# Refining a minibinder against a GxxExxY protein

A tryptophan, with its broad indole ring, lies near the start of the target's last β-strand, among lysines, arginines and aliphatic side chains. The target is a GxxExxY protein from the PVC group, possibly just one domain of it.

Target sequence: MKHEALSRSVIGAAMAVLNELRPGLDEKVYENAMVVELKHRGHQVDQQSRFPVYYRESQVGVLVPDLIVDGVLIADPKVVSVFNDNHVAQMVGYLAISQLEVALLLNFKHAKLEWKRIVR

Starting minibinder, 92 residues: LYYYYLSQLLSLLDRLLREFPDDDNAREFVEDILEYLRRLSSRDVEVLKNLIEFVEAVLRAKRAAARGRGERREFYFGVDEDGNPYMIETSQ

In silico complex, binder last:
């Protein structure tokens, strides 16, 4: 599957962040910690990148993924009890608009990292 | 050229269903692909090529999971409203 080695590195980074900070913090804290950890591992990280959304050549919105790793992988930190269909649908939409192929949902709510990898 | 790729795609979908007959998600995925193709107004070879490539990847993933021991990965395969296939891999 596409970008498996990168996916493993990003999941590993998320596990390291969760193990160090533990559950119970705000989502933004984990997002910011992910940037620090991913850069420490040698990755390029773009935080809050903006992708314009067009309809008939008019810009009707902007898509703002939390993290893009090495220009190819969207990482979306979450603090939720469980992932739901809306989380997945958002990532599918992000991939469609950004033309990227892999997204990772990363849940920092619990002691063990939960993740979903969406490939398009 | 269109019908050549359509024949290849249908063969792959049939193989997916035959190899994994009890997989409700595989059946739903195949039905969604066929419904999408039925609704298309144009015969687009690139749509077929993309679908073939994705279904081949699905087959590889499911065959690997069927042979795996100790490490279990859950996969879900879907088709969005625009007919684009996607896969979701979930942690244990």
């Amino acid at each position: 599957m596409k970008h498996e080695a990168l996916s493993r590195s990003v999941i590993g980074a998320a596990m390291a962040v969760l193990n160090e900070l533990r559950p119970g913090l705000d989502e933004k804290v984990y997002e910011n910690a992910m940037v620090v950890e991913l850069k420490h591992r040698g990755h390029q990280v773009d935080q809050q990148s903006r992708f314009p959304v067009y309809y008939r050549e008019s810009q009707v919105g902007v898509l703002v993924p939390d993290l893009i790793v090495d220009g190819v992988l969207i990482a979306d930190p979450k603090v939720v009890s469980v992932f739901n269909d809306n989380h997945v649908a958002q990532m599918v939409g992000y991939l469609a608009i950004s033309q990227l192929e892999v997204a990772l949902l990363l849940n920092f709510k619990h002691a063990k990292l939960e993740w979903k990898r969406i490939v398009r | 050229l269109y019908y050549y790729y359509l024949s290849q795609l249908l063969s792959l979908l049939d193989r997916l269903l035959r190899e994994f007959p009890d997989d409700d998600n595989a059946r739903e995925f195949v039905e969604d692909i066929l419904e999408y193709l039925r609704r298309l107004s144009s015969r687009d070879v690139e749509v077929l090529k993309n679908l073939i490539e994705f279904v081949e990847a699905v087959l590889r993933a499911k065959r690997a999971a069927a042979r795996g021991r100790g490490e279990r990965r859950e996969f879900y395969f879907g088709v969005d409203e625009d007919g684009n296939p996607y896969m979701i891999e979930t942690s244990q």

No experiment backs the structures or outcomes here; all are computed predictions.

At the start, the binder's second strand paired with the target's, through backbone hydrogen bonds from Met87, Glu89 and Ser91 to target Val119, Arg117 and Trp115, respectively. In each round, a script made swaps in the best binder so far, called the working design.

## Round 1: A57G+I88V

Binder Ala57 rested against target Met1, and Ile88 against target Val88, Lys116 and Ile118. The variant's predicted verdict was inconsequential, so it was set aside. Gly57 had no steady contact, and the shorter valine reached only Lys116 and Ile118, suggesting the lost contacts mattered little.

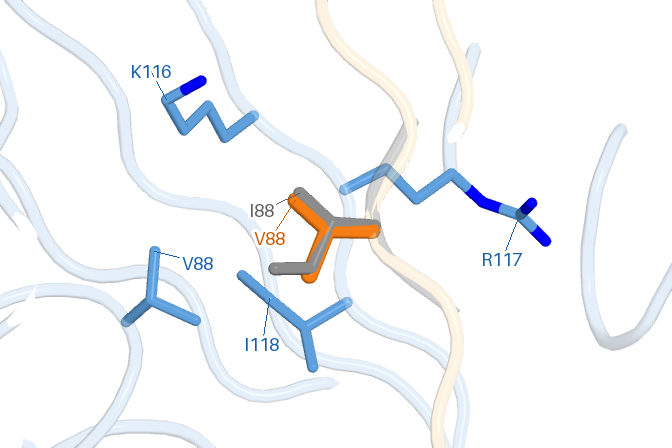
I88V beside target Val88, Lys116 and Ile118, with the old side chain gray, the new one orange and the target blue. Throughout, dashed lines are the polar contacts of just the one model drawn; some don't hold up in repeat predictions, and the text doesn't count them.

## Round 2: A57F+D80E+E89D

Binder Ala57 touched target Met1, Asp80 formed a salt bridge with target Arg120, and Glu89 bridged to target Arg117 while lying against Trp115. The predicted outcome for binding was a steep decline, and the swaps were dropped. No reliable complex emerged. Aspartate may have fallen short of Arg117, or phenylalanine crowded Met1.

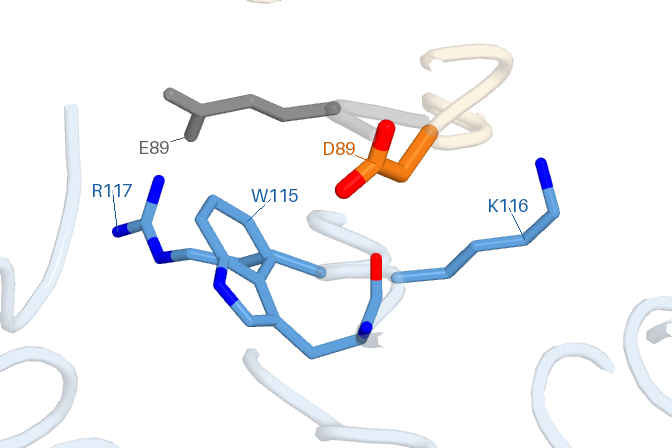
E89D laid onto the earlier pose, near target Trp115 and Arg117.

## Round 3: E53D+R73T

Neither binder Glu53 nor Arg73 had a steady target contact. Against the working design, this pair likely won on binding, and it was adopted. Thr73 now leaned on target Trp115, while Asp53 stayed uninvolved. A small, uncharged side chain may suit that ring's basic surroundings, though neither swap was tested alone.

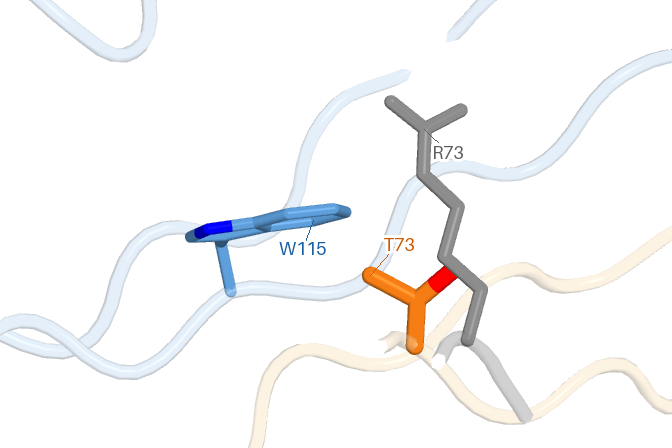
R73T beside target Trp115.

## Round 4: V58I+Y86Q

Binder Val58 had no lasting target contact, whereas Tyr86 lay against target Val92 and Arg120. The computed verdict was strongly detrimental, and neither swap was kept. The binding mode became uncertain. Glutamine lacks a flat ring to cover valine and arginine, although Ile58 could also have disturbed the binder's fold.

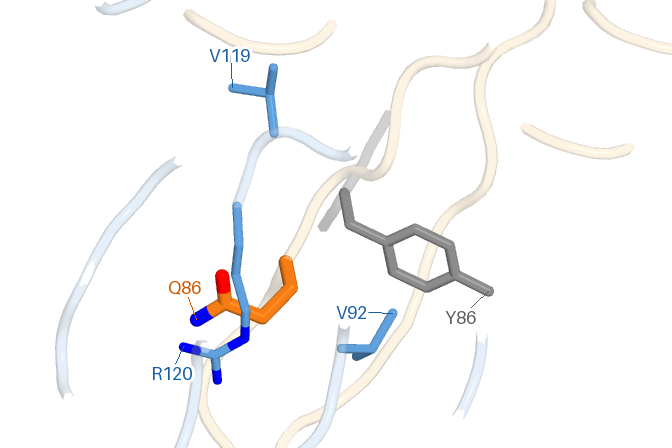
Y86Q laid onto the earlier pose, near target Val92 and Arg120.

## Round 5: P85N+I88F+E89F

Binder Pro85 grazed target Val119 and Arg120, Ile88 met target Val88, Lys116 and Ile118, and Glu89 held target Arg117. Predicted binding fell sharply, so the working design stood. The variant found no dependable pose, perhaps because the rings crowded the paired strands and removed the charge facing Arg117.

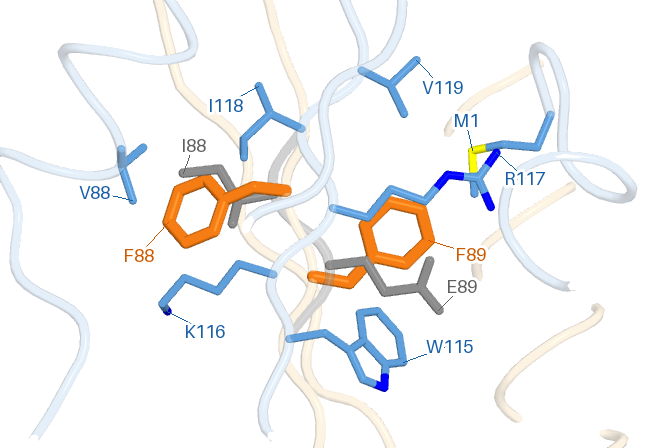
I88F and E89F near target Trp115, Lys116, Arg117 and Ile118.

## Round 6: A57G+R72P+I88V

Binder Ala57 and Ile88 had their original contacts, and Arg72 had no steady one. This combination likely beat the working design on binding, and replaced it. Gly57 brushed target Met1, binder Val88 met target Lys116 and Ile118, and Pro72 stayed clear. Because A57G+I88V had tied earlier, proline may have helped by stiffening the loop beside Thr73, but the background had changed too.

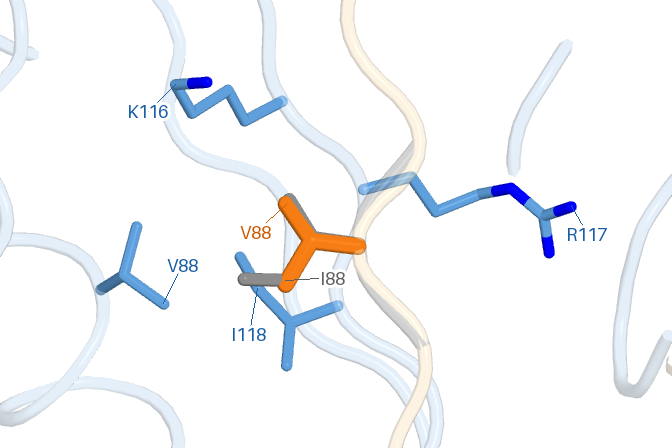
I88V beside target Lys116 and Ile118.

## Round 7: D80E+S91P

Binder Asp80 bridged to target Arg120, and Ser91 hydrogen-bonded to the backbone of target Trp115. The predicted verdict was neutral, and the swaps were left behind. Glu80 kept the bridge and reached target Val92. Pro91 still touched Trp115 but lost the hydrogen bonds, and Thr73 slipped off the ring. In the binder's third helix, Ala61 gained target Met1 as Phe54 lost it. Gains and losses may have cancelled.

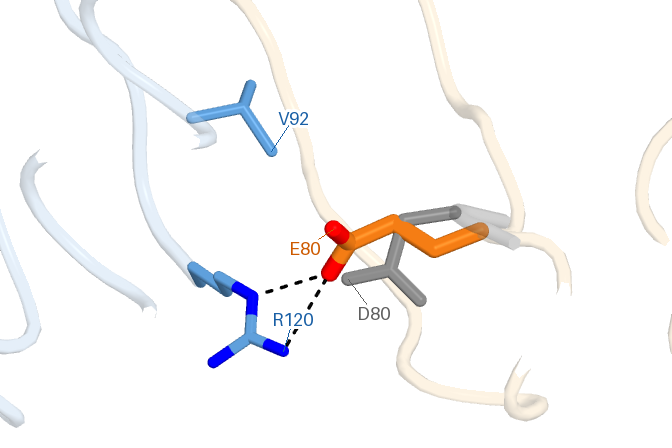
D80E beside target Val92 and Arg120.

## Round 8: A61V+V88I+T90K

Binder Ala61 skimmed target Met1, Val88 met target Lys116 and Ile118, and Thr90 hydrogen-bonded to Lys116. Modelled binding declined steeply, and the variant was discarded. Val61 pressed on Met1 and Ile88 regained target Val88, but Tyr86 lost target Arg120. Lys90 touched Lys116 without a hydrogen bond. Since isoleucine had served before, these adjacent positive charges were the likelier problem.

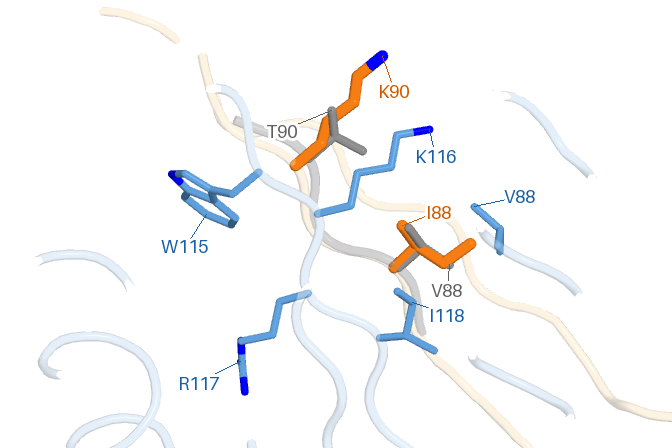
V88I and T90K near target Val88, Lys116 and Ile118.

## Round 9: T73Q+E89P

Binder Thr73 and Glu89 both touched target Trp115, and Glu89 also bonded to target Arg117 through backbone and side chain. Against the working design, the pair likely lost heavily on binding and was dropped. No trustworthy pose remained. Proline has neither a backbone NH nor a charge, so it probably undid both links to Arg117.

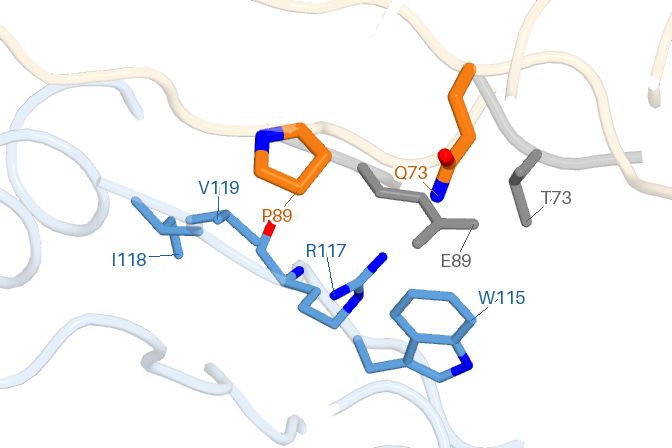
E89P and T73Q laid onto the earlier pose, near target Trp115 and Arg117.

## Round 10: M87P+S91R+Q92N

Binder Met87 touched target Met1 and paired with Val119, Ser91 paired with target Trp115, and Gln92 grazed target Lys112. The computed verdict was severely detrimental, and nothing carried forward. The complex could not be placed reliably. Proline in mid-strand plausibly broke the pairing, while arginine brought positive charge to an already basic surface.

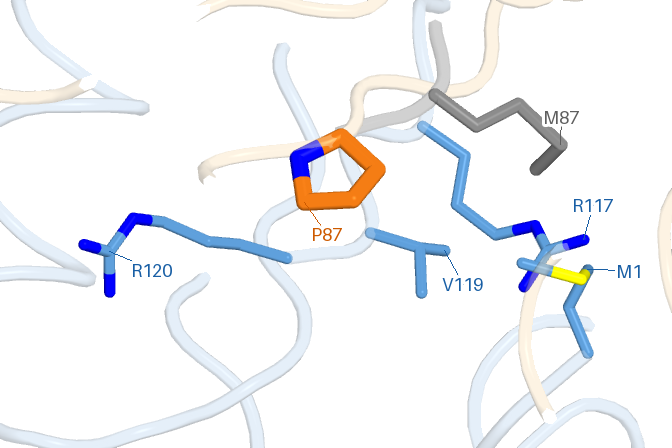
M87P laid onto the earlier pose, near target Met1 and Val119.

## Round 11: E35D+M87Y+T90S

Binder Glu35 had no steady contact, Met87 lay against target Met1 and Val119, and Thr90 touched and hydrogen-bonded to target Lys116. The predicted outcome was an improvement, and this became the working design.

Tyr87 gave up Met1, kept its hold on Val119 and added a hydrogen bond to target Arg117. Ser90 retained the Lys116 bond, and Asp35 stayed uninvolved. Binder Arg60 gained a salt bridge with target Glu4, while Phe54 left Met1 and Asn84 left target Arg120. The new polar links may explain the gain.

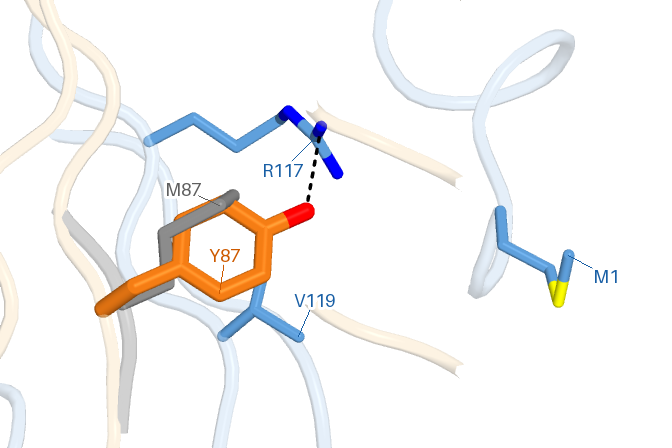
M87Y beside target Met1, Arg117 and Val119.

## Round 12: G57S+T73S+E89L

Binder Gly57 brushed target Met1 and Glu4, Thr73 leaned on target Trp115, and Glu89 bridged to target Arg117. The variant likely lost by a wide margin on binding and was rejected. Neither serine held a contact. Leu89 preserved the backbone bond and the Trp115 contact but could form no salt bridge, hinting that shape alone was insufficient there.

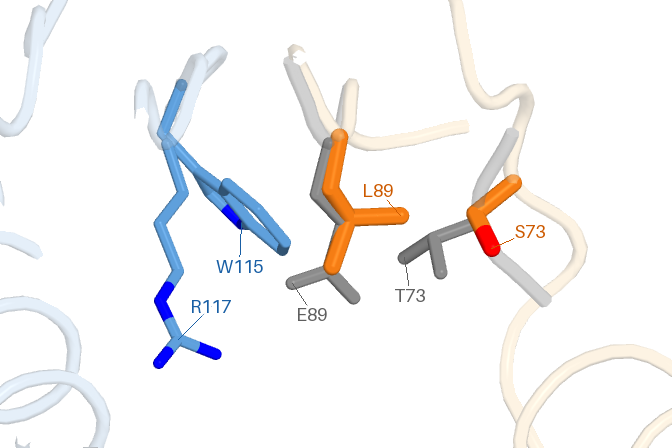
E89L and T73S near target Trp115 and Arg117.

## Round 13: Y87M+V88M

Binder Tyr87 bonded to target Arg117 and Val119, and Val88 sat against target Lys116 and Ile118. The predicted verdict was strongly detrimental, leaving the working design unchanged. No convincing pose appeared. Met87 had been tolerated earlier, so suspicion fell more on Met88, which is longer than valine and lacks its strand-favoring β-branch.

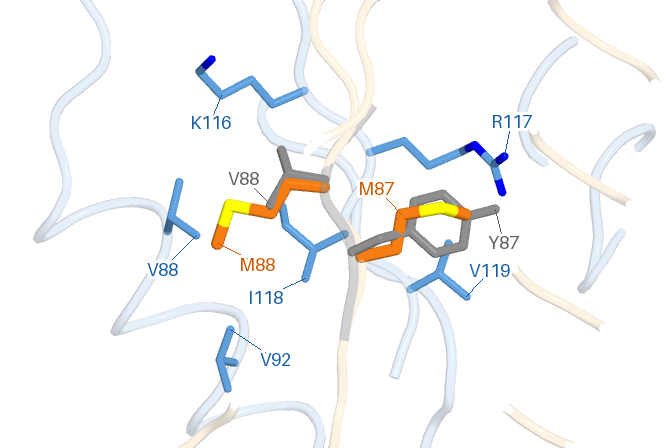
V88M and Y87M laid onto the earlier pose, near target Lys116, Arg117, Ile118 and Val119.

## Round 14: N50D+F54M+E71F

Binder Asn50 hydrogen-bonded to target Lys2, Phe54 grazed target Lys2, Val119 and Arg120, and Glu71 had no steady partner. Predicted binding declined, and the swaps were not kept. None of the new residues held a contact. Binder Phe75 picked up target Met1, but Arg60 lost target Glu4, so the third helix had probably loosened its grip.

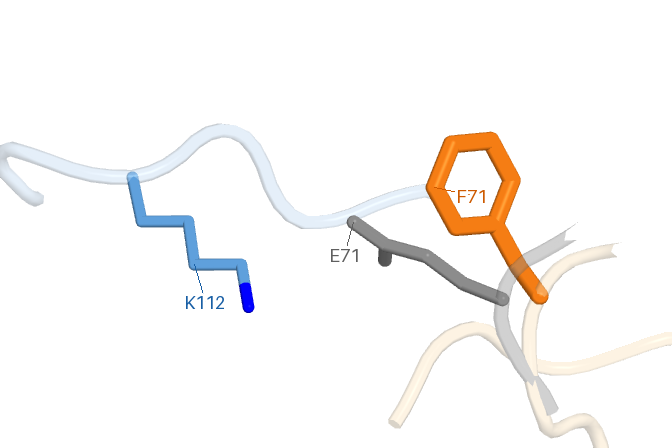
E71F near target Lys112.

## Round 15: V88Q+S90D

Binder Val88 lay against target Lys116 and Ile118, and Ser90 hydrogen-bonded to Lys116. Against the working design, this pair likely lost badly on binding and was abandoned. Its pose was unresolved. Although aspartate might seem a match for lysine, it favors strands poorly, and glutamine put a polar group beside Ile118; either could have been responsible.

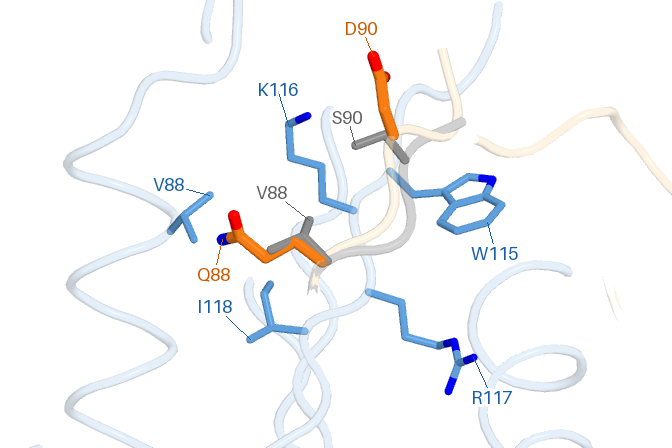
V88Q and S90D laid onto the earlier pose, near target Lys116 and Ile118.

## Round 16: Y87F+S90V

Binder Tyr87 and Ser90 hydrogen-bonded to target Arg117 and Lys116, respectively. The computed verdict was strongly detrimental, and the variant was passed over. The binder shifted to a different pose, with Phe87 only skimming target Val119 and Arg120, and Val90 lying on Lys116 and Ile118. Losing both hydroxyls may have removed what kept the strands aligned.

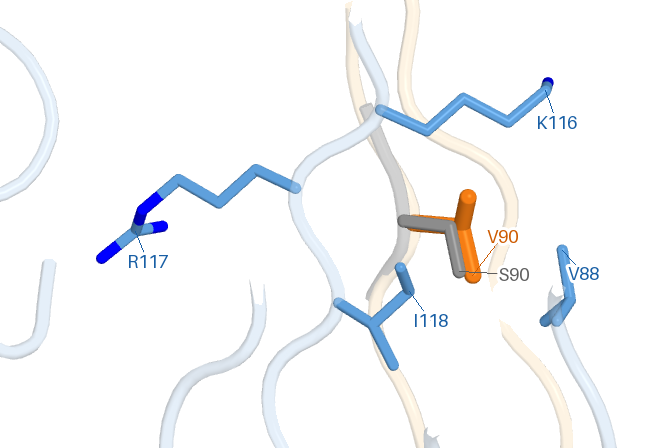
S90V near target Lys116 and Ile118, with the old binder laid onto the new pose.

## Round 17: Q8R+R69E

Binder Gln8 and Arg69 had no steady target contacts. The predicted outcome for binding was an improvement, and both swaps joined the working design. Neither new residue engaged the target, so the contacts did not explain the gain.

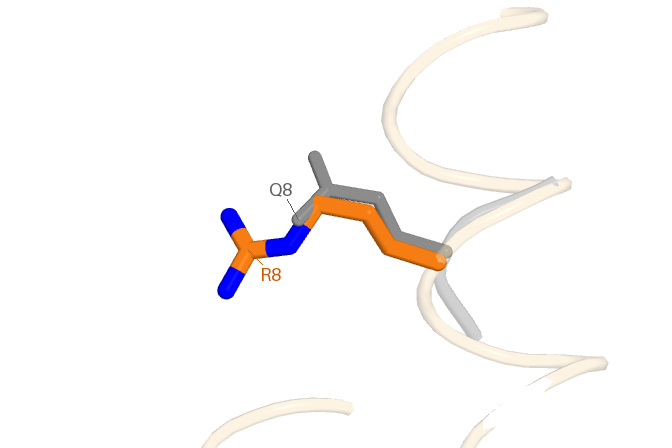
Q8R, with no target residue close enough to be drawn.

## Round 18: V88T+E89N

Binder Val88 met target Lys116 and Ile118, while Glu89 held target Trp115 and Arg117. The pair likely fell far behind the working design on binding and was dropped. No reliable pose was found. Threonine kept valine's shape but added polarity, and asparagine removed the charge facing Arg117; both were plausible costs.

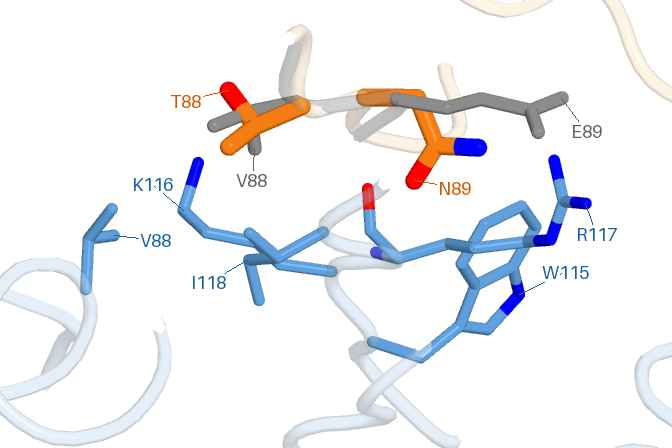
V88T and E89N laid onto the earlier pose, near target Trp115, Arg117 and Ile118.

## Round 19: F54E+V88D

Binder Phe54 rested on target Val119 and Arg120, and Val88 on target Lys116 and Ile118. The predicted verdict was severely detrimental, and neither swap was retained. The variant had no credible pose. Despite the basic residues nearby, carboxylates were probably poor substitutes against valine and isoleucine.

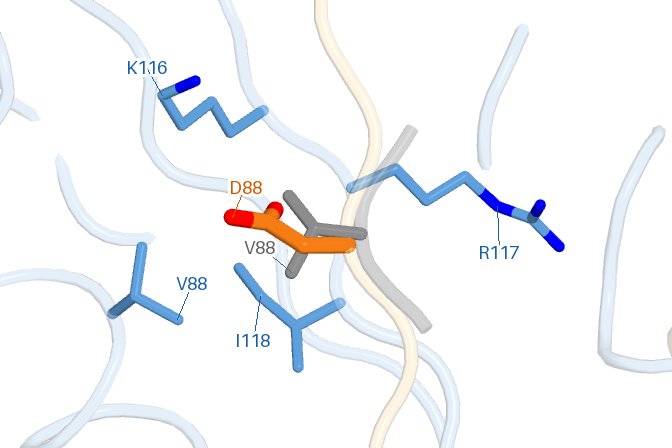
V88D laid onto the earlier pose, near target Lys116 and Ile118.

## The final design

The best design came from round 17 and carried Q8R+E35D+E53D+A57G+R69E+R72P+R73T+M87Y+I88V+T90S. It was predicted to bind far better than the starting minibinder, through a confidently modelled interface.

Final sequence: LYYYYLSRLLSLLDRLLREFPDDDNAREFVEDILDYLRRLSSRDVEVLKNLIDFVEGVLRAKRAAARGEGEPTEFYFGVDEDGNPYYVESSQ

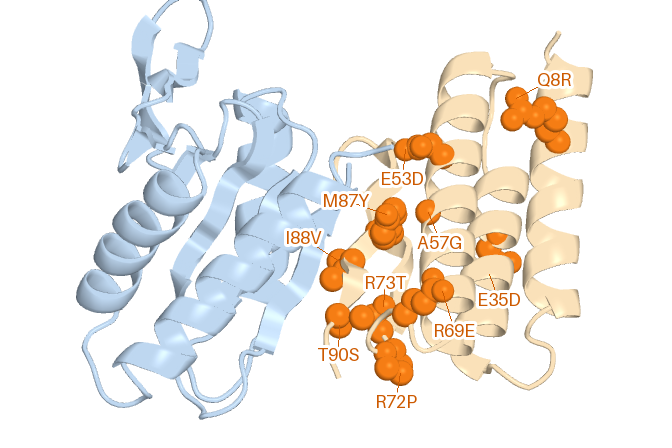
The final complex, with the target pale blue, the binder pale orange and side chains that differ from the start as orange spheres.

## What this target wants

The predictions favored a binder strand paired with target residues 115 to 119. Along it, they favored an aromatic Tyr86 over target Val92 and Arg120, Tyr87 hydrogen-bonding to target Arg117, and a β-branched hydrophobic residue at 88 against target Ile118. Glu89 supplied the charge for Arg117, and every variant replacing it fared far worse. Position 90 suited a small hydroxyl side chain facing target Lys116.

Around the strand, the models favored Thr73 on target Trp115, an acid at 80 for target Arg120, Phe54 on target Val119, and Asn50 and Arg60 reaching target Lys2 and Glu4.

They disfavored proline at binder positions 87 and 89, although it was tolerated at 91, along with polar or oversized residues at 88 and charged ones at 90. Because swaps always came in groups, these preferences remain inferences.